The target is a CYTH domain-containing protein from Sphingomonadales, and the binder is a 64-residue minibinder.

Target sequence: MVNRGLDTELGDPKYARPELERRWLVDQADRPNLEGLDFTLIEDRYIEGTRMRLRRMTRRGETALKLTKKYETERPETRPIVTAYLTEAEHALLASLPAFAMRKRRFHLPVDGRYWSLDLFEGPLARLELVEAEAADEAALDALVPPAWATKEVTHDPRYQCGSLAQTLSIPE

Starting binder: MKKITIEEDERFFALLIQLIRMASETKDKEKKKRFKKLIQKLAKALMDDDDEEVEELIEEVKNS

Computed backbone of the complex, before any changes:
Amino acid sequence: MVNRGLDTELGDPKYARPELERRWLVDQADRPNLEGLDFTLIEDRYIEGTRMRLRRMTRRGETALKLTKKYETERPETRPIVTAYLTEAEHALLASLPAFAMRKRRFHLPVDGRYWSLDLFEGPLARLELVEAEAADEAALDALVPPAWATKEVTHDPRYQCGSLAQTLSIPE
Amino acid sequence: MKKITIEEDERFFALLIQLIRMASETKDKEKKKRFKKLIQKLAKALMDDDDEEVEELIEEVKNS
């Protein structure tokens, strides 16, 4: 029998695990100035006819590529996901599949002792900004206090899920 | 139609990743084209929770 650590290094994708996350719209006039700050360029392809997202993330010349499947849930704030990390060749193969594309810049901002992800969308969605945070458990998730420049919480609004935004290319009213 | 569990779906996601890996490594254009079609069909069957279609596609991969 081979070493059990080898199975975790070479093995199957992990269990679906909950992503505990809440998200808000942003008052762009009041949010911090982003000039000069590092960001991650996120290029997503939502593969047509599936619940899978192909993602390329680039920051300071380093690239991460992944395929994520998000499960349907009545509790979108704790959505189960499964993720596999990809090689460039694997990504290129998947990138040839029909998909709805989206592009955004993600900034990690310290606010009141924790980090928040601020997403600035590009292209047809360029006026949309969303701020979000993950939490370790439901109590911490419920206790999140968003930045003062956050406005309406949209965690439970399916129109603001990125797959929906990529399909419509329109900011919900 | 039988609804598949999350744990069962995770195993099929792992098989999908293996198929993607095989398709990315082959230099045979016709084989790569066939694998891409199977990837799309398997991904859709998993999305629809169509257990019978998933089993059929797995058998098709075994025979290719």
């Amino acid at each position: 029998m081979v070493n059990r650590g080898l199975d975790t290094e070479l093995g199957d994708p992990k269990y679906a695990r909950p992503e505990l996350e809440r998200r808000w719209l942003v008052d762009q006039a009041d949010r911090p100035n982003l000039e000069g700050l590092d960001f991650t360029l996120i290029e997503d392809r939502y593969i047509e006819g599936t619940r899978m997202r192909l993602r390329r993330m680039t920051r300071r010349g380093e690239t991460a590529l992944k395929l994520t499947k998000k499960y349907e849930t009545e509790r979108p704030e704790t959505r189960p996901i499964v993720t596999a990390y990809l090689t460039e060749a694997e990504h290129a193969l998947l990138a040839s599949l029909p998909a709805f594309a989206m592009r955004k810049r993600r900034f990690h901002l310290p606010v009141d002792g924790r980090y928040w992800s601020l997403d600035l969308f590009e292209g047809p969605l360029a006026r949309l900004e969303l701020v979000e945070a993950e939490a370790a458990d439901e109590a911490a998730l419920d206790a999140l206090v968003p930045p003062a420049w956050a406005t309406k919480e949209v965690t439970h609004d399916p129109r603001y899920q990125c797959g929906s935004l990529a399909q419509t290319l329109s900011i919900p009213e | 139609m039988k609804k598949i569990t999350i744990e069962e779906d995770e195993r099929f996601f792992a098989l999908l990743i293996q198929l993607i890996r095989m398709a990315s490594e082959t230099k045979d254009k016709e084989k790569k084209k066939r694998f891409k079609k199977l990837i799309q069909k398997l991904a859709k069957a998993l999305m629809d929770d169509d257990d019978e279609e998933v089993e059929e596609l797995i058998e098709e991969v075994k025979n290719s």

Every structure and every verdict on binding below is a computed prediction, with no laboratory measurement behind it.

## Trial 1: Ala23Leu

The first mutation is Ala23Leu, in the binder's helix 1. Ala23 is a small residue resting against the target's Leu93. The Ala23Leu variant's engagement with the target likely fades, and by a large margin, so the starting design remains the current lead. The model gives no trustworthy placement for the new side chain, so its contacts can't be read. The likely problem is size: leucine is much bulkier than alanine.

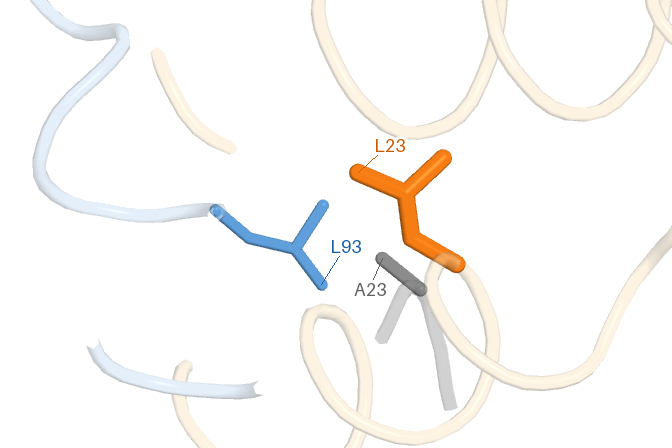
Ala23Leu in close-up, with the old side chain in gray, the new one in orange and the target's Leu93 in blue. Here and below, any dashes link polar atoms that lie close in one sampled model; the text follows the consensus of the predictions, so the two can differ.

## Trial 2: Ser24Met

Next along helix 1 is Ser24Met. Ser24 lies against Ala89 and Glu90 of the target. From what the model says, Ser24Met likely diminishes binding, and severely; the starting design stays in the lead. Again the predicted complex is too uncertain to show where the new residue goes. A long methionine is probably too much for a spot that serine fills.

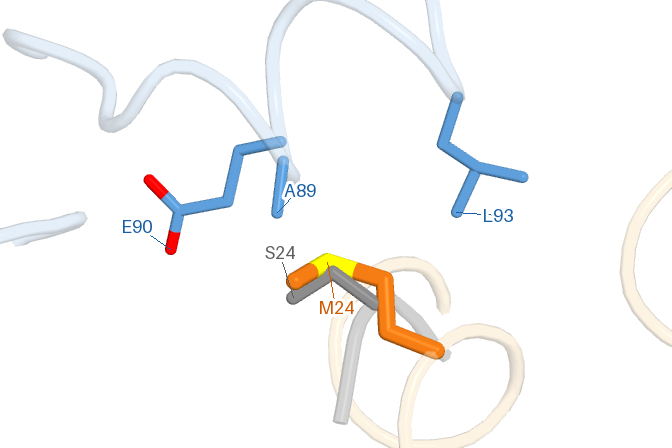
Ser24Met in close-up, with the target's Ala89, Glu90 and Leu93.

## Trial 3: Arg21Asn

Arg21Asn changes a helix 1 residue that forms a salt bridge with the target's Glu90 and rests against it. Binding after Arg21Asn is predicted to be much weaker, and the lead doesn't change. No reliable pose emerges for Asn21. Asparagine is shorter and uncharged, so it can't replace the salt bridge, which probably accounts for at least part of the loss.

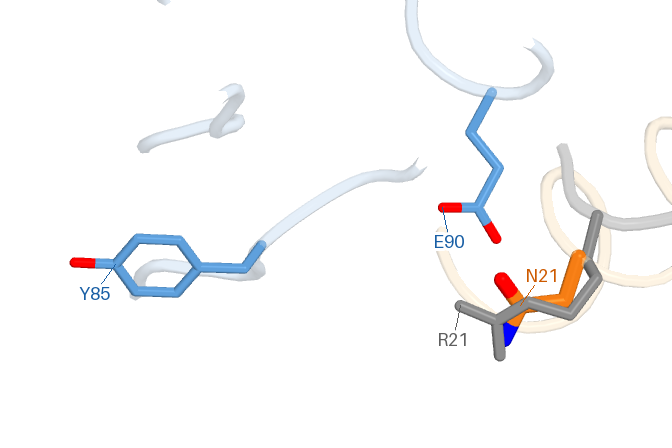
Arg21Asn in close-up, with the target's Tyr85 and Glu90.

## Trial 4: Lys44Gln

Lys44Gln moves to helix 2, to a residue with no lasting contact with the target. Even so, the Lys44Gln variant's engagement with the target likely fades, again by a wide margin, and the starting design remains the lead. The model can't settle on a pose for the variant. Since Lys44 makes no contact to lose, the interface doesn't explain this result.

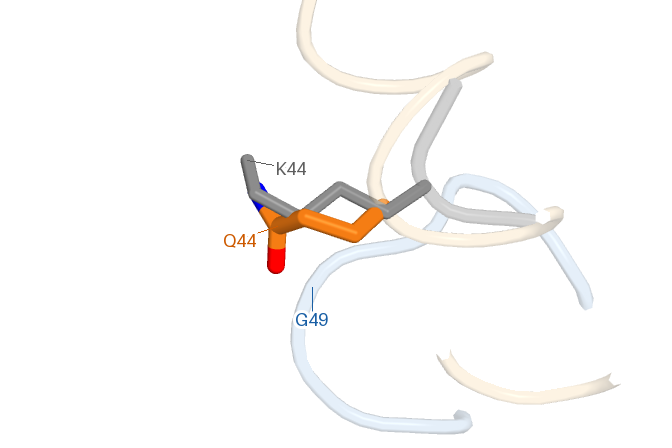
Lys44Gln laid onto the earlier design's pose, with the target's Gly49.

## Trial 5: Ala23Val

Ala23Val returns to the helix 1 alanine that sits against the target's Leu93, this time with a smaller addition than leucine. From what the model says, Ala23Val likely diminishes binding, by a large amount, and the starting design is kept. The new side chain has no dependable position. Both larger replacements at 23 now fare badly, which suggests that there is little spare room here.

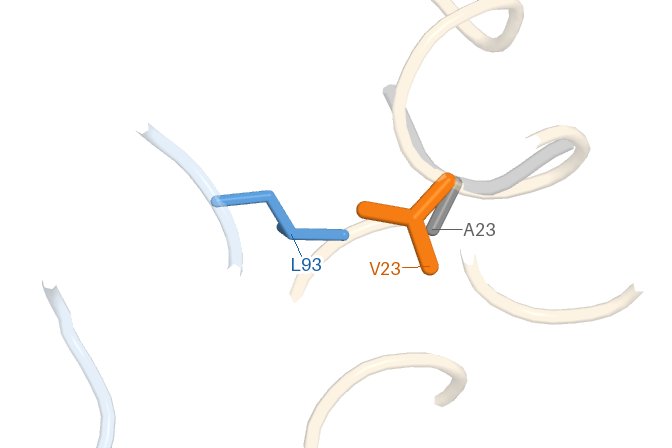
Ala23Val laid onto the earlier design's pose, with the target's Leu93.

## Trial 6: Ala14Glu/Ile39Tyr/Met47Tyr

Three mutations arrive together: Ala14Glu in helix 1, and Ile39Tyr and Met47Tyr in helix 2. Ala14 has no lasting target contact, Ile39 only grazes Leu93 and Leu97, and Met47 lies against Thr50 and Arg51. Binding after Ala14Glu/Ile39Tyr/Met47Tyr is predicted to be far weaker, and the lead stays put. With no credible pose for the trio, the new contacts are unknown. The set adds a charge and two bulky aromatic rings, but nothing here shows which change does the harm.

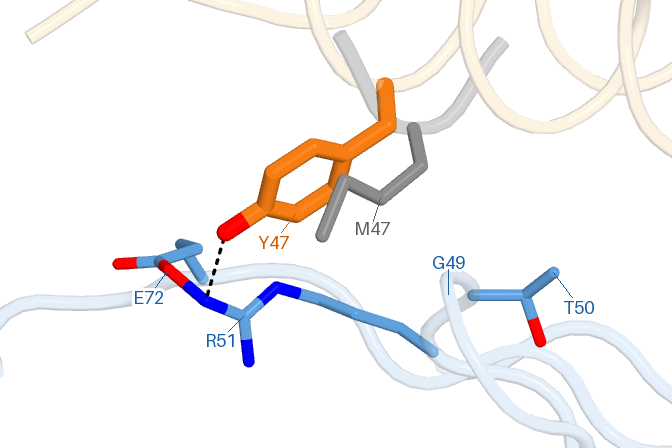
Met47Tyr in close-up, with the target's Gly49, Thr50, Arg51 and Glu72.

## Trial 7: Glu10Leu/Ile20Val/Ser24Val

This trial combines three helix 1 mutations: Glu10Leu, Ile20Val and Ser24Val. Glu10 hydrogen-bonds to the backbone of the target's Ala16 and rests on that residue, Ile20 sits against Glu90 and Leu94, and Ser24 against Ala89 and Glu90. The triple variant's engagement with the target likely intensifies, a plain gain, and it becomes the current lead.

Leu10 now reaches Pro13, Ala16, Tyr71 and Val82. Val20 keeps its neighbours and adds Leu93, while Val24 keeps both of its contacts. The likely reason is greasy side chains meeting a largely nonpolar surface, most visibly at position 10, though the three effects can't be separated.

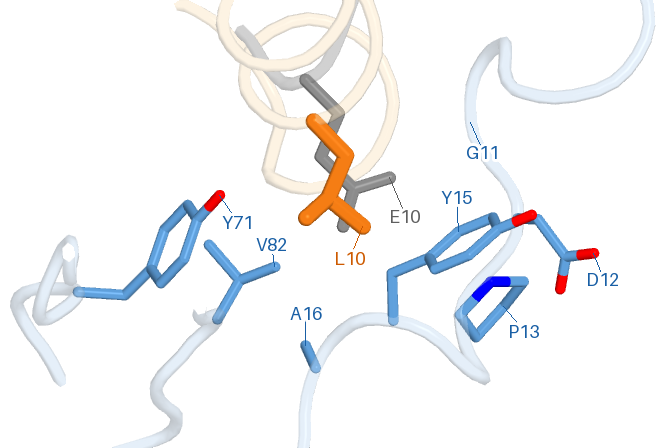
Glu10Leu in close-up, with the target's Gly11, Asp12, Pro13, Tyr15, Ala16, Tyr71 and Val82.

## Trial 8: Asp9Glu

Asp9Glu lengthens an acidic side chain in helix 1 by one carbon. Asp9 forms salt bridges with the target's Arg51 and Lys69 and lies against Lys69 and Tyr71. From what the model says, Asp9Glu likely diminishes binding, a plain loss, so the lead is unchanged. Glu9 keeps all of those contacts, although Val20 loses its touch on Leu93. The charge is conserved, so the extra length may be what suits the site less well.

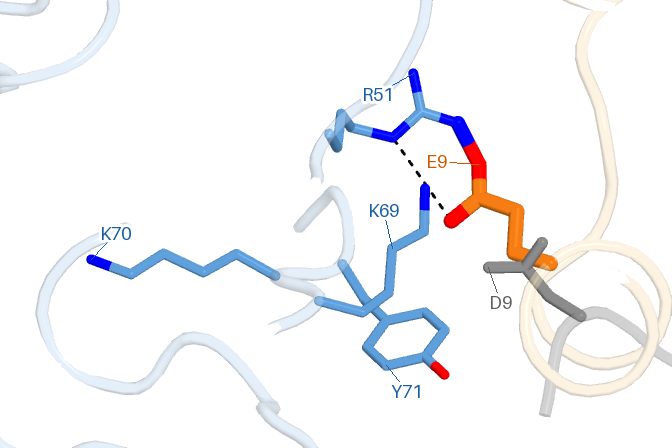
Asp9Glu in close-up, with the target's Arg51, Lys69, Lys70 and Tyr71.

## Trial 9: Leu10Met/Ile17Val/Met47Lys

Here Leu10Met and Ile17Val in helix 1 join Met47Lys in helix 2. Leu10 covers Pro13, Ala16, Tyr71 and Val82, Ile17 sits against Ala84, and Met47 against Gly49. Binding after Leu10Met/Ile17Val/Met47Lys is predicted to be about the same, and the lead from trial 7 is retained.

Met10 gives up Val82 but gains Gly11, Val17 adds the target's Leu10, and Lys47 adds Thr50. Val20 loses Leu93. Each replacement keeps most of its predecessor's contacts, which fits a level result, though opposing effects could be hidden inside the set.

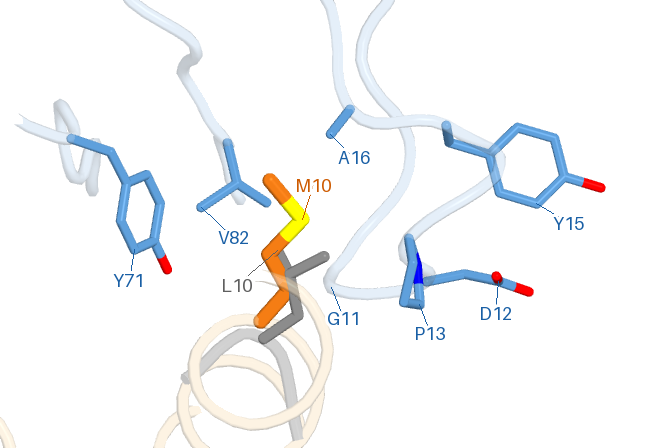
Leu10Met in close-up, with the target's Gly11, Asp12, Pro13, Tyr15, Ala16, Tyr71 and Val82.

## Trial 10: Arg11Asn

Arg11Asn alters a helix 1 residue that merely brushes the target's Gly11. The Arg11Asn variant's engagement with the target likely remains steady, and the lead does not change. Asn11 makes no lasting contact at all. Little was touching the target here, so little is lost.

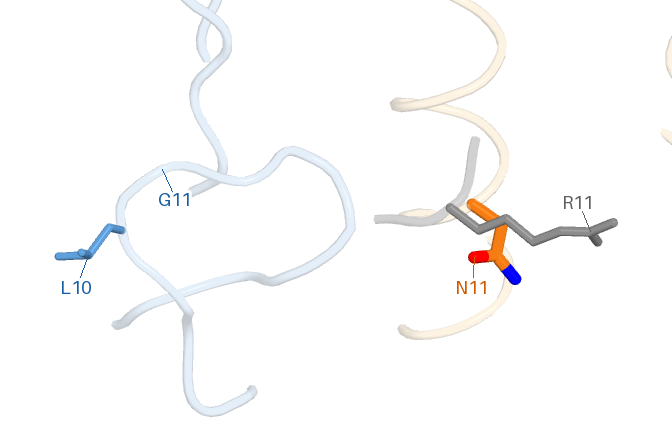
Arg11Asn in close-up, with the target's Leu10 and Gly11.

## Trial 11: Ala43Phe

Ala43Phe puts an aromatic ring in helix 2, where Ala43 only skims the target's Gly49 and Thr50. From what the model says, Ala43Phe likely enhances binding, a plain improvement, and the variant becomes the current lead. Phe43 lies against Ile47, Thr50, Met52, Leu94 and Leu97. That gain apparently outweighs two small costs: Val20 loses Leu93, and Arg21 comes near the target's Arg4, which has the same charge. A large nonpolar ring probably covers greasy surface that alanine leaves exposed.

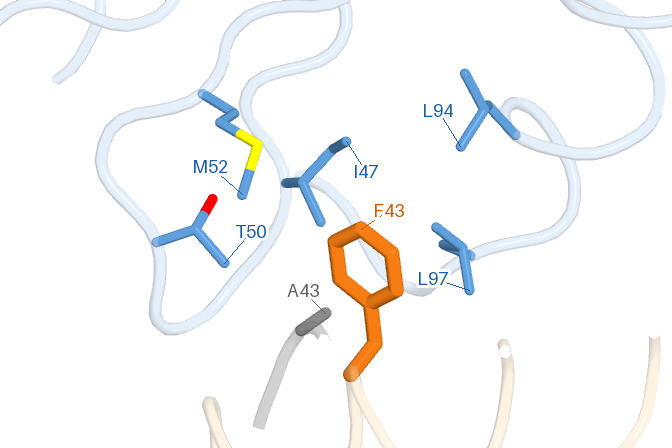
Ala43Phe in close-up, with the target's Ile47, Thr50, Met52, Leu94 and Leu97.

## Trial 12: Leu10Glu/Phe12Tyr/Ala14Gly

Three helix 1 mutations come together: Leu10Glu, Phe12Tyr and Ala14Gly. Leu10 spans Pro13, Ala16, Tyr71 and Val82, Phe12 just grazes Met52, and Ala14 rests on the target's Leu10. Binding after Leu10Glu/Phe12Tyr/Ala14Gly is predicted to be much weaker, so the lead stays as it was.

Glu10 keeps only Ala16 and Val82, Tyr12 has no lasting contact, and Gly14 hardly meets Leu10. Elsewhere, Ile39 loses Leu93. Placing a charge where leucine covered nonpolar surface is a plausible cause, but glycine also loosens helices, and the trial can't separate the two.

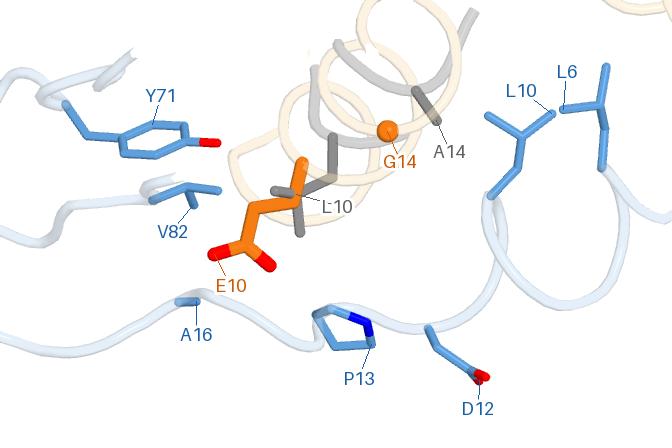
Leu10Glu and Ala14Gly in close-up, with the target's Leu6, Leu10, Asp12, Pro13, Ala16, Tyr71 and Val82.

## Trial 13: Arg21Val/Ile39Thr/Phe43Trp

This set pairs Arg21Val in helix 1 with Ile39Thr and Phe43Trp in helix 2. Arg21 has its salt bridge with Glu90 and also lies against the target's Arg4, Ile39 touches Leu93, and Phe43 covers Ile47, Thr50, Met52, Leu94 and Leu97. The triple variant's engagement with the target likely fades, by a large margin, and the lead holds. The model can't place the new side chains with any assurance. Valine can't form the salt bridge with Glu90, a likely contributor, but the shares of the other two remain unknown.

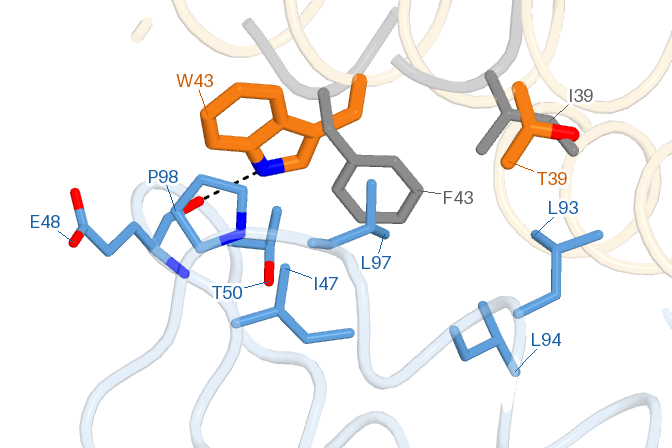
Phe43Trp and Ile39Thr in close-up, with the target's Ile47, Glu48, Thr50, Leu93, Leu94, Leu97 and Pro98.

## Trial 14: Arg21Pro

Arg21Pro tests the same arginine alone, with its Glu90 salt bridge and its place beside Arg4. From what the model says, Arg21Pro likely diminishes binding, and drastically, so the lead is unchanged. The pose is too doubtful to interpret. Proline removes the charge and also tends to break helices, so either effect could be responsible.

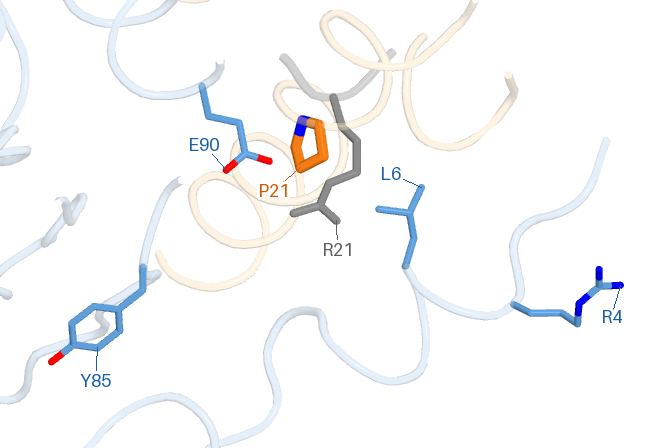
Arg21Pro in close-up, with the target's Arg4, Leu6, Tyr85 and Glu90.

## Trial 15: Asp9Ser

Asp9Ser replaces the helix 1 acid that forms a salt bridge with Lys69 and rests on Lys69 and Tyr71. Binding after Asp9Ser is predicted to be far weaker, and the lead remains. Ser9 hydrogen-bonds to Lys69 and still meets Tyr71, but the salt bridge is gone; farther away, Phe43 loses Leu94. An uncharged serine is probably a poor substitute for an acid facing a lysine.

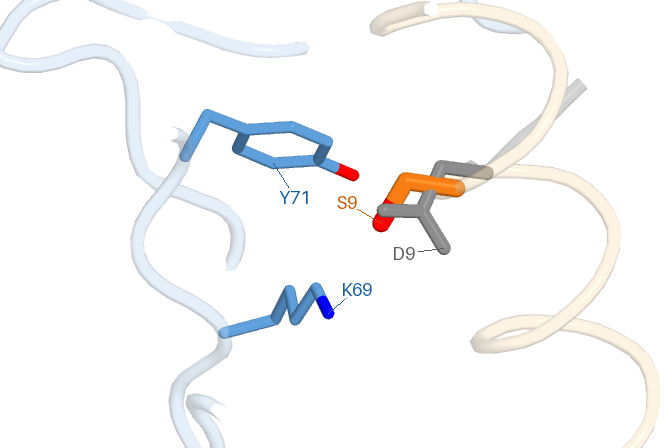
Asp9Ser in close-up, with the target's Lys69 and Tyr71.

## Trial 16: Met47Lys

Met47Lys, previously seen as part of a set, is now made alone in helix 2. Met47 lies against the target's Glu48 and Gly49. The Met47Lys variant's engagement with the target likely intensifies, plainly so, and it becomes the current lead. Lys47 keeps both contacts and adds a salt bridge with Glu48. Ile6 also gains Pro80, and Arg21 a hydrogen bond to the backbone of Tyr85. Opposite charges meeting at Glu48 are the likeliest source of the gain.

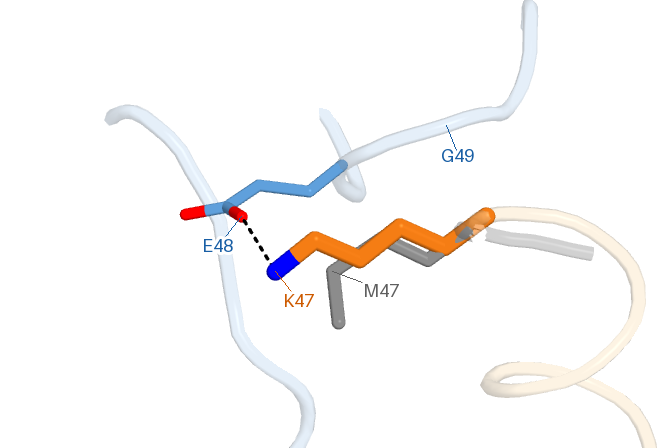
Met47Lys in close-up, with the target's Glu48 and Gly49.

## Trial 17: Leu57Val

Leu57Val lies in helix 3, where Leu57 has no lasting contact with the target. From what the model says, Leu57Val likely diminishes binding, by a large amount, and the lead stands. Val57 touches nothing on the target either, while Ile6 loses Pro80 and Arg21 its hydrogen bond to Tyr85. These distant losses don't clearly explain so large a drop.

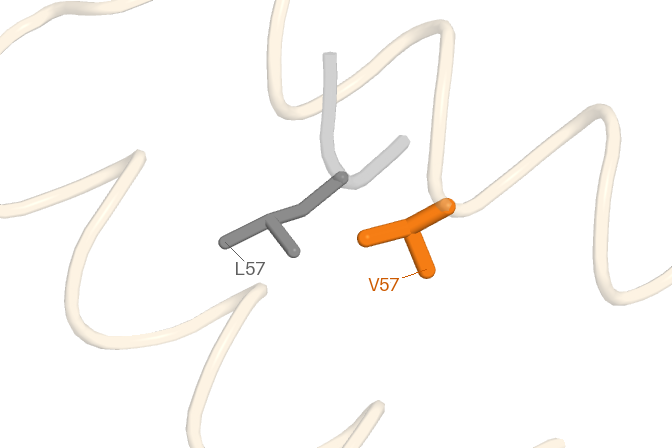
Leu57Val in close-up, with no target residue near enough to be drawn.

## Trial 18: Val24Tyr

Val24Tyr places a large aromatic residue in helix 1, where Val24 rests against Ala89 and Glu90. Binding after Val24Tyr is predicted to be much weaker, so the lead is kept. No firm pose is available for Tyr24. Bulk is again the simplest suspect, as with methionine at this position.

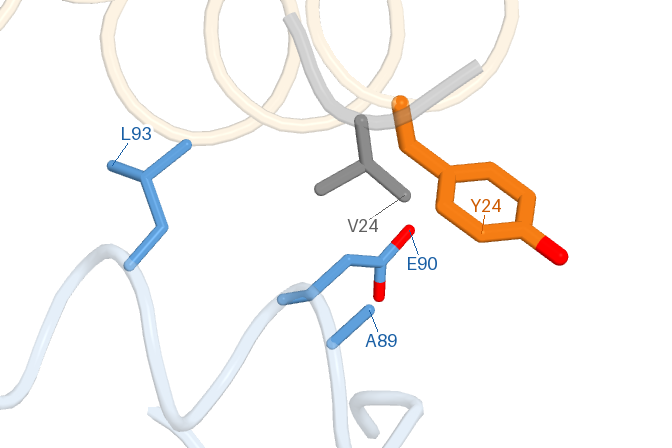
Val24Tyr laid onto the earlier design's pose, with the target's Ala89, Glu90 and Leu93.

## Trial 19: Phe43Tyr

Phe43Tyr adds a hydroxyl to the helix 2 ring that covers Ile47, Thr50, Met52, Leu94 and Leu97. The Phe43Tyr variant's engagement with the target likely remains steady, and the lead from trial 16 is retained. Tyr43 gives up Met52 and Leu94, but gains Pro98 and a hydrogen bond to the backbone of Glu48. Nearby, Lys47 no longer rests against Glu48 and Gly49. The polar gain probably offsets the lost nonpolar contact.

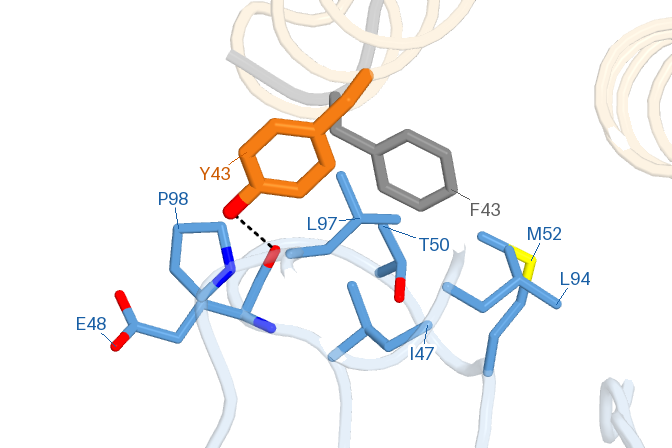
Phe43Tyr in close-up, with the target's Ile47, Glu48, Thr50, Met52, Leu94, Leu97 and Pro98.

## The overall best

The best design is the trial 16 variant, which carries Glu10Leu, Ile20Val, Ser24Val, Ala43Phe and Met47Lys. It is predicted to bind far better than the starting design.

Final binder: MKKITIEEDLRFFALLIQLVRMAVETKDKEKKKRFKKLIQKLFKALKDDDDEEVEELIEEVKNS

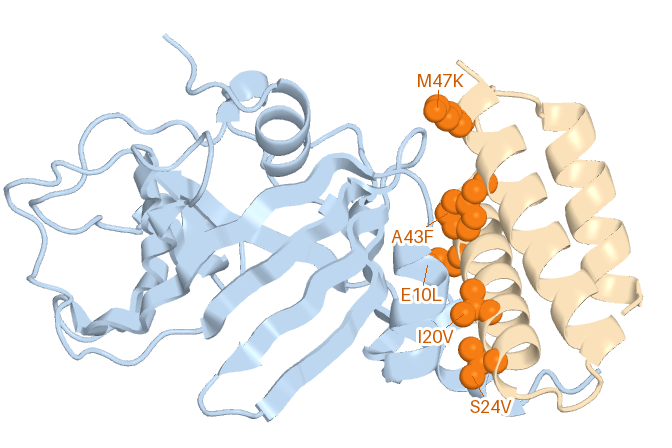
The whole final complex, with the target in pale blue, the binder in pale orange and the side chains that differ from the start as orange spheres.

## What this target wants from a binder

The predictions favor a helix 1 that is nonpolar where it meets nonpolar surface and charged at two points. Position 9 wants an acid facing Lys69, and aspartate fares better than glutamate or serine. Position 21 wants arginine facing Glu90; every replacement tried there does badly, though valine came with other changes. Position 10 appears to suit leucine over the charged glutamate, and methionine may serve too, but all of that evidence comes from combined mutations.

Size matters along the same helix. Position 23 should stay alanine, and position 24 should stay small: serine and valine are accommodated, methionine and tyrosine are not. Phe13 also spans a broad patch, from Met52 to Ala84, but is never tested.

On helix 2, position 43 wants a large aromatic side chain. Phenylalanine and tyrosine look equivalent, while tryptophan was tried only within a failing set. Position 47 favors lysine, opposite Glu48, although its benefit shows only when it is changed alone, after Phe43 is in place.

The things to avoid are bulk at 23 and 24, loss of charge at 9 and 21, and proline within helix 1. Lys44 and Leu57 are also best left alone, even though their contacts don't say why.